Nanobody variants against a SUI1 domain-containing protein

A lysine on one of the target's helices offered a binder two kinds of chemistry: a hydrocarbon stem and a positively charged tip. The target was a SUI1 domain-containing protein, and the binder a 118-residue nanobody. All structures and outcomes described here were computed, and none was measured.

Target sequence: MTDTLVYSTETGRIKTEKPQPTRPKGDGIVRIQRQVSGRKGNGVCVITGLDLSDDELKKLATELKKRCGCGGAVKDGTIEIQGEKRDLLKDLLEQKGYRVKLAGG

Starting nanobody: EVQLVESGGGVVQPGRSLRLSCAASGFDIGYYAMHWVRQAPGKGLEWIGNIRMGGTTDYNPSLKSLVTISRDDSTNTLYLQMNSLRAEDTAIYYCARLPYNTYYGGYWGKGTLVTVSS

Backbone model:
């Protein structure tokens, strides 16, 4: 019996084993890299691996900048977000369905 | 507020086709992976497939030849086309906005019942 249902874990605290072979298939891996390019050591998060059109990238970047309260830009198929926001960005992108890995900078 | 509302369910004869709709509000479905999941009576959830940002789809291999997922960004609506329906396809069909690789923390519609019966 593999009758497992998992959603909104905060309300149930219900331990479920794991979904059936129903794992949603996702895109490839989105990577969030921290880069330190300023003399003060301020970081920039570079998001790569997004397979999106330019228009889609611009829309996503606008949302991410708003959610992070930070500046940023779309550059060469990537999104750059100013600041030390890797964990927040990972959460936001995973909520959208991306498989995300953090990389050092 | 995020809402998902499925429609198009009902009683249908075996061998027929049916298209389900999922109207989304409170977010733009073009920014999220959107999924269809069904639950037959007395059974667990069965993932049908998804459509991701950029329009790429993935399907449960056991259902791939029978279903097609599409969306219309202008109406913020997700679709499930099902063909050659059989009694075993009787289920409640849900649309869902799910985080990566989990049913946890997602948003679900209330579902629409499809009954395949002669």
């Amino acid at each position: 019996m593999t009758d497992t249902l998992v959603y909104s874990t905060e309300t149930g605290r219900i331990k479920t084993e794991k979904p059936q072979p129903t794992r949603p298939k996702g895109d490839g891996i989105v990577r969030i890299q921290r880069q330190v390019s300023g003399r003060k050591g301020n970081g920039v998060c570079v998001i790569t691996g997004l397979d999106l059109s330019d228009d889609e990238l611009k829309k996503l970047a606008t949302e991410l900048k708003k959610r992070c309260g930070c500046g940023g830009a779309v550059k060469d198929g990537t999104i750059e977000i100013q600041g030390e926001k890797r964990d927040l960005l990972k959460d936001l992108l995973e909520q959208k369905g991306y498989r995300v890995k953090l990389a050092g900078g | 507020e995020v809402q998902l509302v499925e429609s198009g369910g009902g009683v249908v004869q075996p061998g027929r086709s049916l298209r389900l709709s999922c109207a989304a509000s409170g977010f733009d479905i073009g920014y999220y992976a959107m999924h269809w999941v069904r639950q037959a009576p007395g059974k667990g959830l069965e993932w049908i497939g998804n459509i991701r940002m950029g329009g790429t789809t993935d399907y449960n291999p056991s259902l791939k030849s029978l279903v097609t997922i599409s969306r219309d960004d202008s109406t913020n609506t997700l679709y499930l086309q099902m063909n050659s329906l059989r009694a075993e396809d009787t289920a409640i069909y849900y649309c869902a906005r799910l985080p990566y690789n989990t049913y946890y923390g997602g948003y679900w519609g209330k579902g629409t019942l499809v009954t395949v019966s002669s």

Numbering runs sequentially along each chain and follows no antibody scheme. In the starting model, the binder's Ala33 and Tyr100 formed backbone hydrogen bonds with target Lys96 and Glu94, respectively. Each design was built on and compared with the best so far, called the reference.

The first design changed tyrosine 31 to leucine in CDR1, where the ring had rested against target Lys59. Predicted binding was stronger, and this became the reference. Leucine kept that contact, while the pose shifted and binder Tyr32 gained a hydrogen bond to target Glu63. The smaller side chain probably fitted the helix more comfortably.

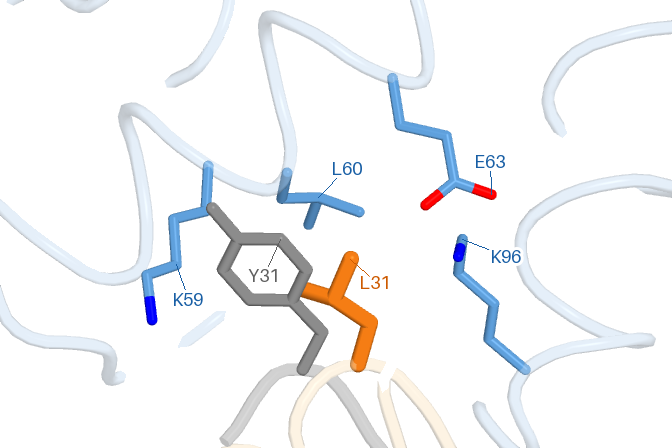
Tyrosine 31 to leucine near target Lys59, Leu60, Glu63 and Lys96, with the old side chain gray, the new orange and the target blue. Each close-up shows one of several predicted models, with close polar atoms joined by dashes; some don't hold up in repeat predictions, and the text doesn't count them.

Aspartate 58 to glutamate lengthened a CDR2 residue that had no consistent target contact. Predicted binding was essentially unchanged. Glutamate reached target Lys25, apparently to little benefit, and was not kept.

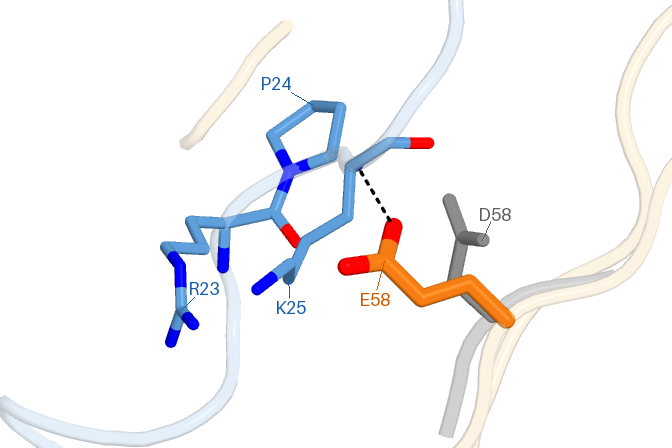
Aspartate 58 to glutamate, with target Arg23, Pro24 and Lys25.

Tyrosine 32 to aspartate was paired with tyrosine 103 to serine. Tyr32 in CDR1 had bonded to target Glu63 and leaned on Lys96, while Tyr103 in CDR3 had no regular partner. The pair underperformed in silico. Asp32 formed a salt bridge with Lys96 but lost the Glu63 bond, and Ser103 made a backbone hydrogen bond with target Gln20. These and other new bonds may not have repaid the loss of the rings, though neither mutation could be blamed alone.

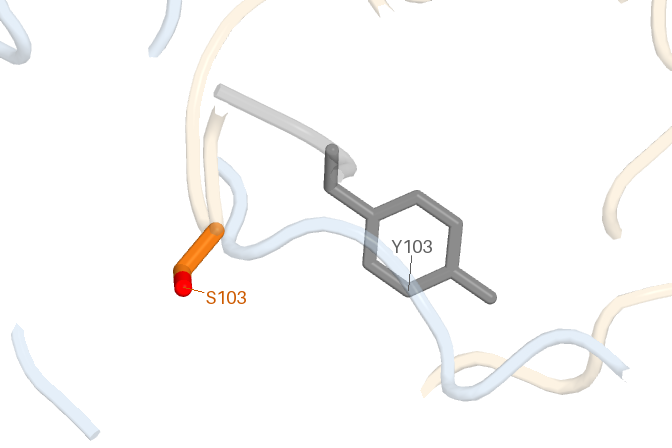
Tyrosine 103 to serine, with the old binder superimposed on the new pose.

Tyrosine 103 to leucine altered the same unengaged CDR3 position by itself. The design scored about level with the reference and was set aside. Leucine met target Tyr7, and binder Pro99 settled against target Gln95. The ring at 103 seemed dispensable.

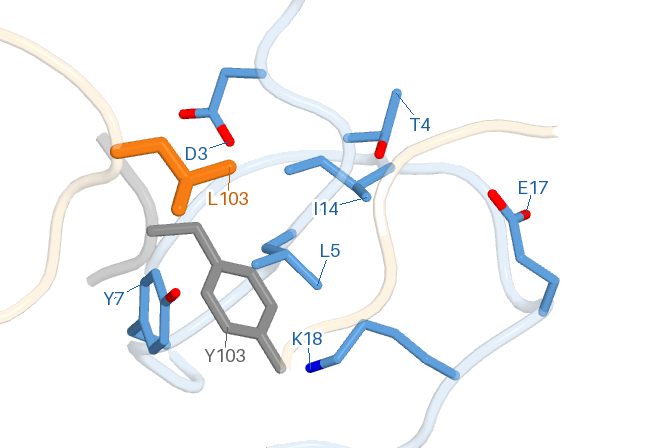
Tyrosine 103 to leucine among target residues including Leu5, Tyr7 and Ile14.

Tyrosine 100 to tryptophan came together with tyrosine 103 to phenylalanine. Besides its backbone bond, Tyr100 in CDR3 had lain across the target loop of Gly97, Tyr98 and Arg99. The predicted effect was neutral, and the reference stood. Tryptophan preserved those contacts, Phe103 touched target Val6 and Tyr7, and binder Asp28 gained a salt bridge to target Lys59. The loop apparently accepted another flat ring.

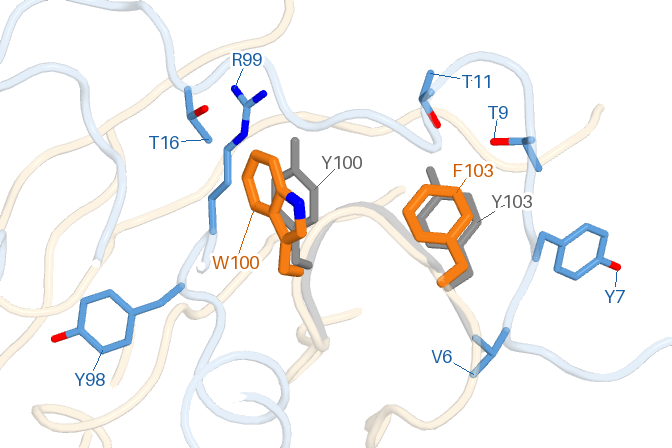
Tyrosine 100 to tryptophan and tyrosine 103 to phenylalanine near target Val6, Tyr7, Tyr98 and Arg99, with the old binder overlaid on the new pose.

Tyrosine 100 to glutamine replaced the ring on that loop with a flexible amide. Predicted binding was far weaker. No reliable pose emerged, so new contacts could not be assigned, but losing the broad aromatic surface was a plausible cause.

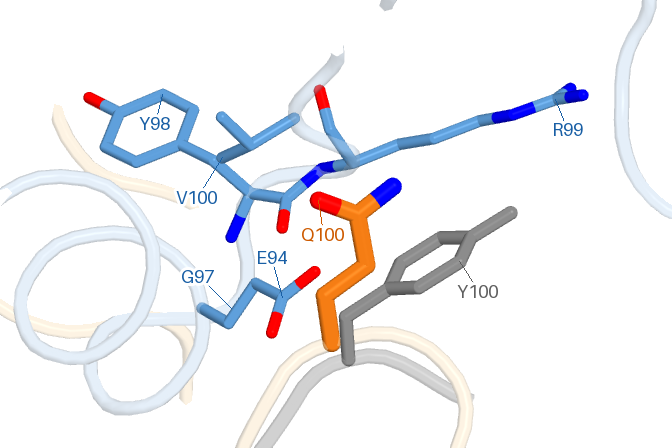
Tyrosine 100 to glutamine, placed on the earlier pose beside target Glu94, Gly97, Tyr98 and Arg99.

Glycine 30 to serine in CDR1 was combined with tyrosine 104 to leucine in CDR3. The glycine had made no lasting contact, and the tyrosine had only grazed target Thr16. This design outperformed the reference in silico, and both mutations were carried forward. The nanobody adopted a different pose, with Ser30 hydrogen-bonded to target Lys59 and Leu104 lacking a stable partner. The new bond offered a possible explanation, although the two mutations were not separated.

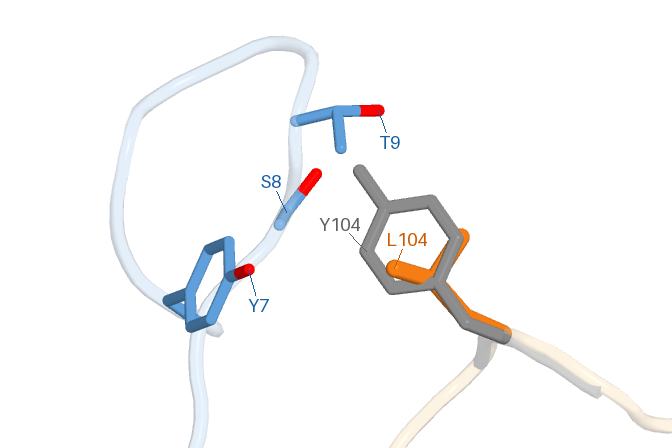
Tyrosine 104 to leucine near target Tyr7, Ser8 and Thr9, with the old binder overlaid on the new pose.

Leucine 31 to phenylalanine changed a side chain now nestled against target Lys59 and Glu63. Predicted binding was reduced. The ring touched Lys59 and Leu60, but binder Ser30 lost its hydrogen bond and binder Met53 left target Leu52. Like tyrosine earlier, phenylalanine was probably too bulky here.

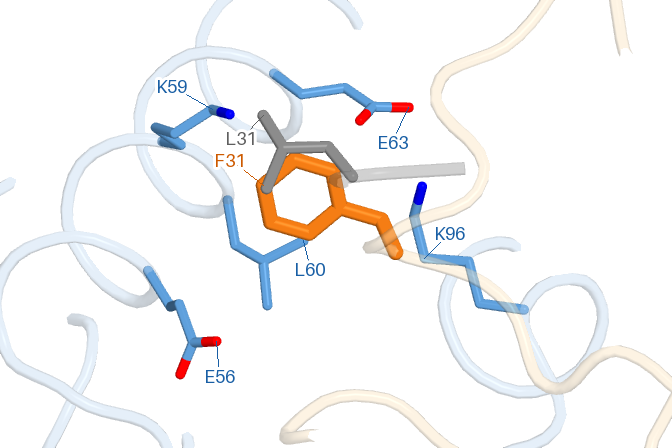
Leucine 31 to phenylalanine, with target Lys59, Leu60 and Glu63.

Serine 30 to tryptophan put a large ring where serine had bonded to target Lys59. The predicted effect was negative. Tryptophan lay against target Glu56 and Lys59, yet binder Asp28 and Leu31 lost their interactions with that lysine. Its bulk seemed to displace its neighbors.

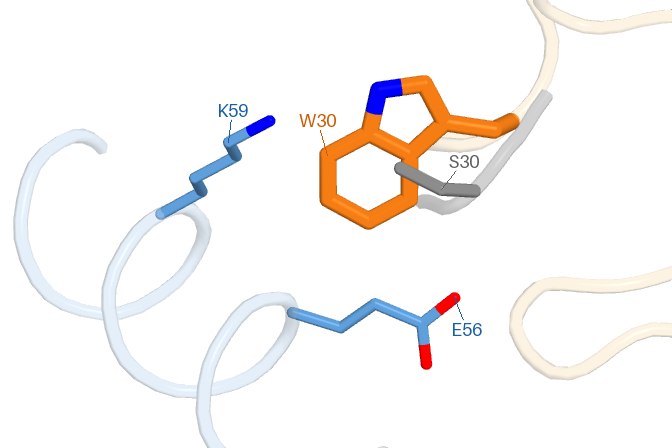
Serine 30 to tryptophan beside target Glu56 and Lys59.

Arginine 52 to tyrosine, in CDR2, removed a positive charge lying near target Arg23. Predicted binding stayed about the same, so arginine was retained. Tyrosine rested against Arg23, and the result suggested that any repulsion had cost little.

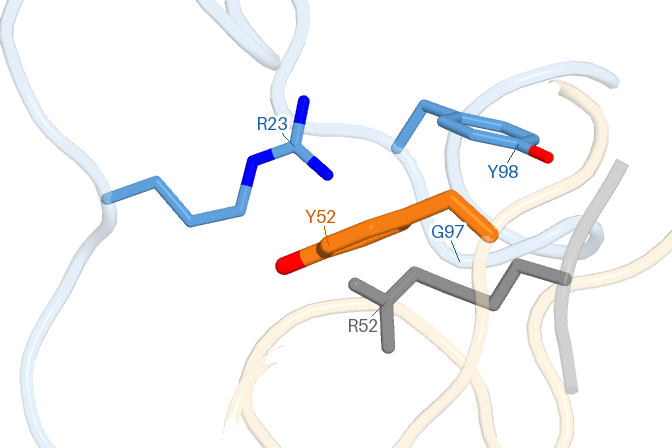
Arginine 52 to tyrosine, with target Arg23, Gly97 and Tyr98.

Asparagine 101 to glycine and leucine 104 to lysine were made together in CDR3. Asn101 had brushed target Ile14, and Leu104 had no persistent contact. The design scored alongside the reference and did not replace it. Glycine skimmed target Lys18 and Pro19, and lysine skimmed Leu5, contacts probably too slight to matter.

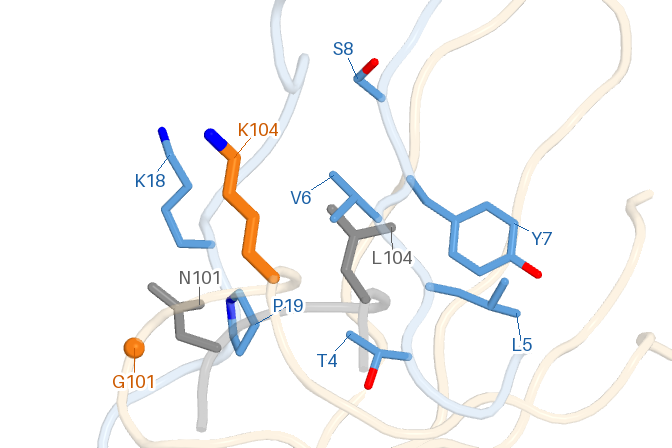
Asparagine 101 to glycine and leucine 104 to lysine, with target Leu5, Lys18 and Pro19.

Tyrosine 32 to aspartate was then paired with threonine 102 to serine in CDR3. Tyr32 had bonded to target Glu63 and covered Gln95 and Lys96, whereas Thr102 was unengaged. Predicted binding was weaker. Asp32 again bridged to Lys96, and binder Leu31 gained a backbone bond there, but the Glu63 bond and the bond from Ser30 to target Lys59 disappeared. Ser102 stayed unengaged. Both designs containing Asp32 thus suggested that charge was a poor substitute for the ring, though neither isolated it.

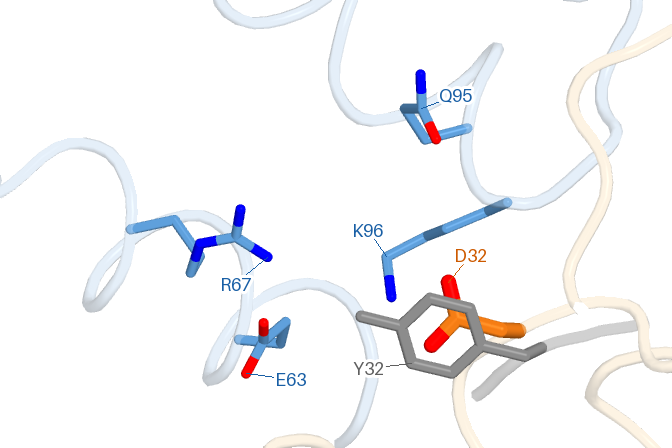
Tyrosine 32 to aspartate, with target Glu63, Arg67, Gln95 and Lys96.

Tyrosine 100 to arginine introduced a charge where the ring had covered target Gly97 to Arg99. It scored far below the reference. Arginine kept the loop contacts and backbone bond and added a salt bridge to target Asp27, while binder Asp28 lost its bridge to Lys59. The contacts hardly explained so large a drop, although a positive charge beside target Arg99 may have been unfavorable.

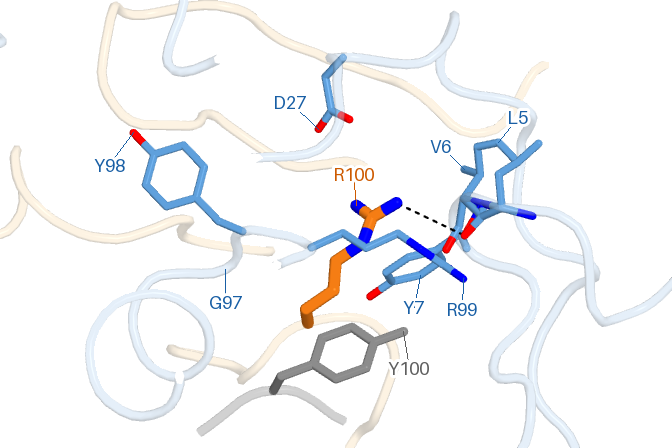
Tyrosine 100 to arginine, with target Asp27, Gly97, Tyr98 and Arg99.

Aspartate 28 to threonine neutralized the CDR1 residue that formed a salt bridge with target Lys59. The design underperformed in silico. Threonine found no steady partner, and binder Ser30 also lost its bond. The carboxylate probably helped hold this loop against the lysine.

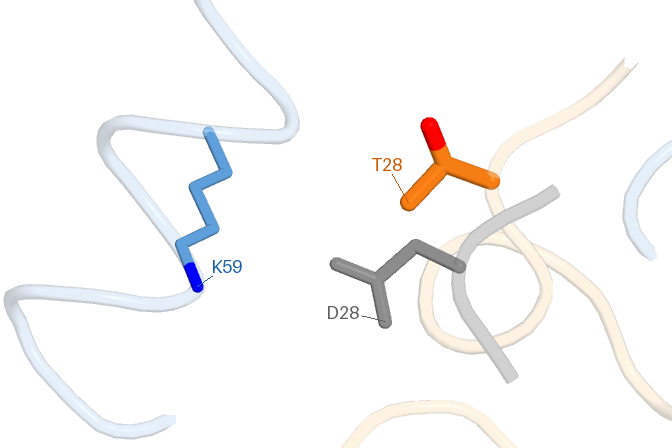
Aspartate 28 to threonine beside target Lys59.

Asparagine 101 to leucine placed a hydrophobic group where the amide had lightly touched target Ile14. Predicted binding was reduced. Leucine only grazed target Pro19 and Thr22, and these contacts did not explain the result.

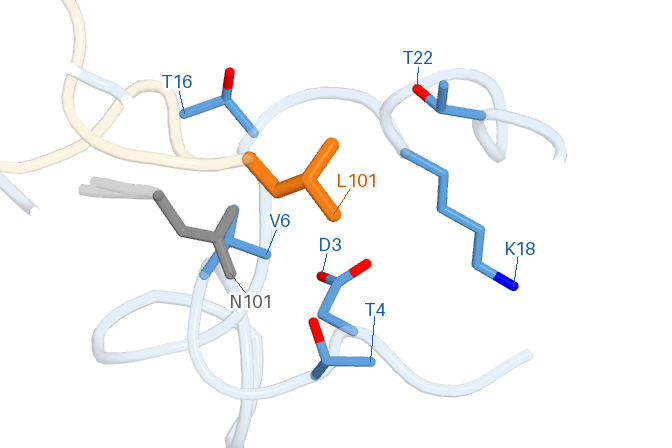
Asparagine 101 to leucine, with target residues including Thr16, Lys18 and Thr22.

Tyrosine 100 to glycine removed the side chain lying on the target loop altogether. The predicted effect was negative. In a different pose, the backbone bond to target Glu94 survived but the loop packing vanished. The penalty was milder than with glutamine or arginine, suggesting that a long polar side chain could cost more than none.

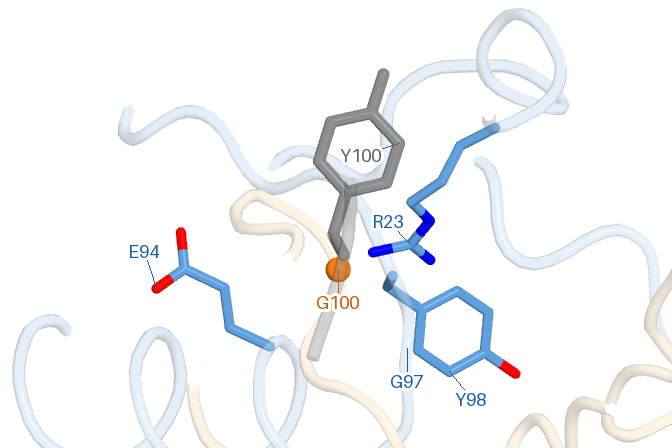
Tyrosine 100 to glycine near target Glu94, Gly97 and Tyr98, with the old binder overlaid on the new pose.

Isoleucine 29 to phenylalanine enlarged a CDR1 residue with no sustained target contact. Predicted binding was greatly improved, and the mutation was kept. Phenylalanine did not engage the target either, but binder Leu31 gained contact with target Leu60, while binder Tyr100 left target Gly97. Direct contacts did not account for the gain; the ring may have shaped CDR1 from within.

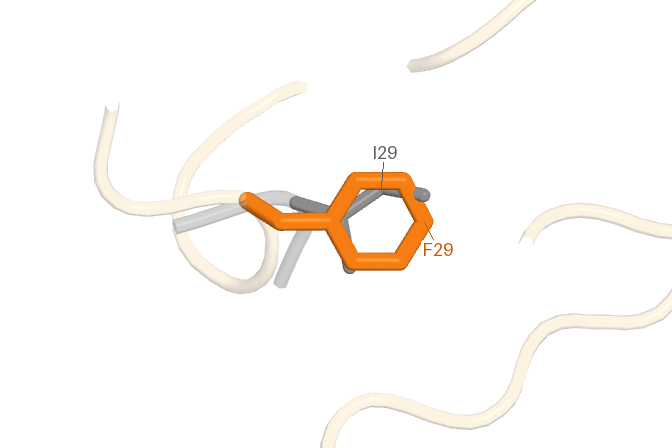
Isoleucine 29 to phenylalanine, with the old binder superimposed on the new pose.

This design, carrying Phe29, Ser30, Leu31 and Leu104, was the best overall. It scored far above the start, and its interface was predicted with confidence.

Final nanobody: EVQLVESGGGVVQPGRSLRLSCAASGFDFSLYAMHWVRQAPGKGLEWIGNIRMGGTTDYNPSLKSLVTISRDDSTNTLYLQMNSLRAEDTAIYYCARLPYNTYLGGYWGKGTLVTVSS

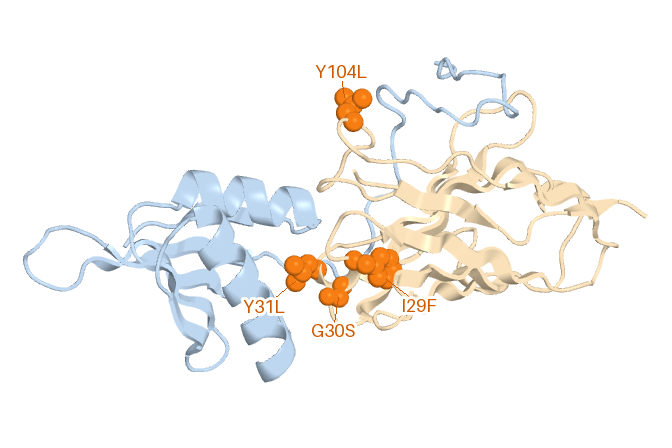
The final complex, with the target pale blue, the binder pale orange and side chains that differ from the start as orange spheres.

The predictions favored a binder that surrounded target Lys59 with an acid at position 28, a small hydrogen-bonding residue at 30 and an aliphatic side chain at 31, supported by phenylalanine at 29. Binder Tyr32 lay against target Gln95 and Lys96, Pro99 against Gln95, and Met53 against Leu52, Glu56 and Leu60. Backbone bonds tied binder Ala33 and Tyr100 to target Lys96 and Glu94, and position 100 did best with an aromatic ring over target Tyr98 and Arg99. The predictions disfavored rings at 30 or 31, loss of the charge at 28 or the ring at 100, leucine at 101 and, less certainly, aspartate at 32. Added contacts with the target's N-terminal stretch brought no evident predicted benefit.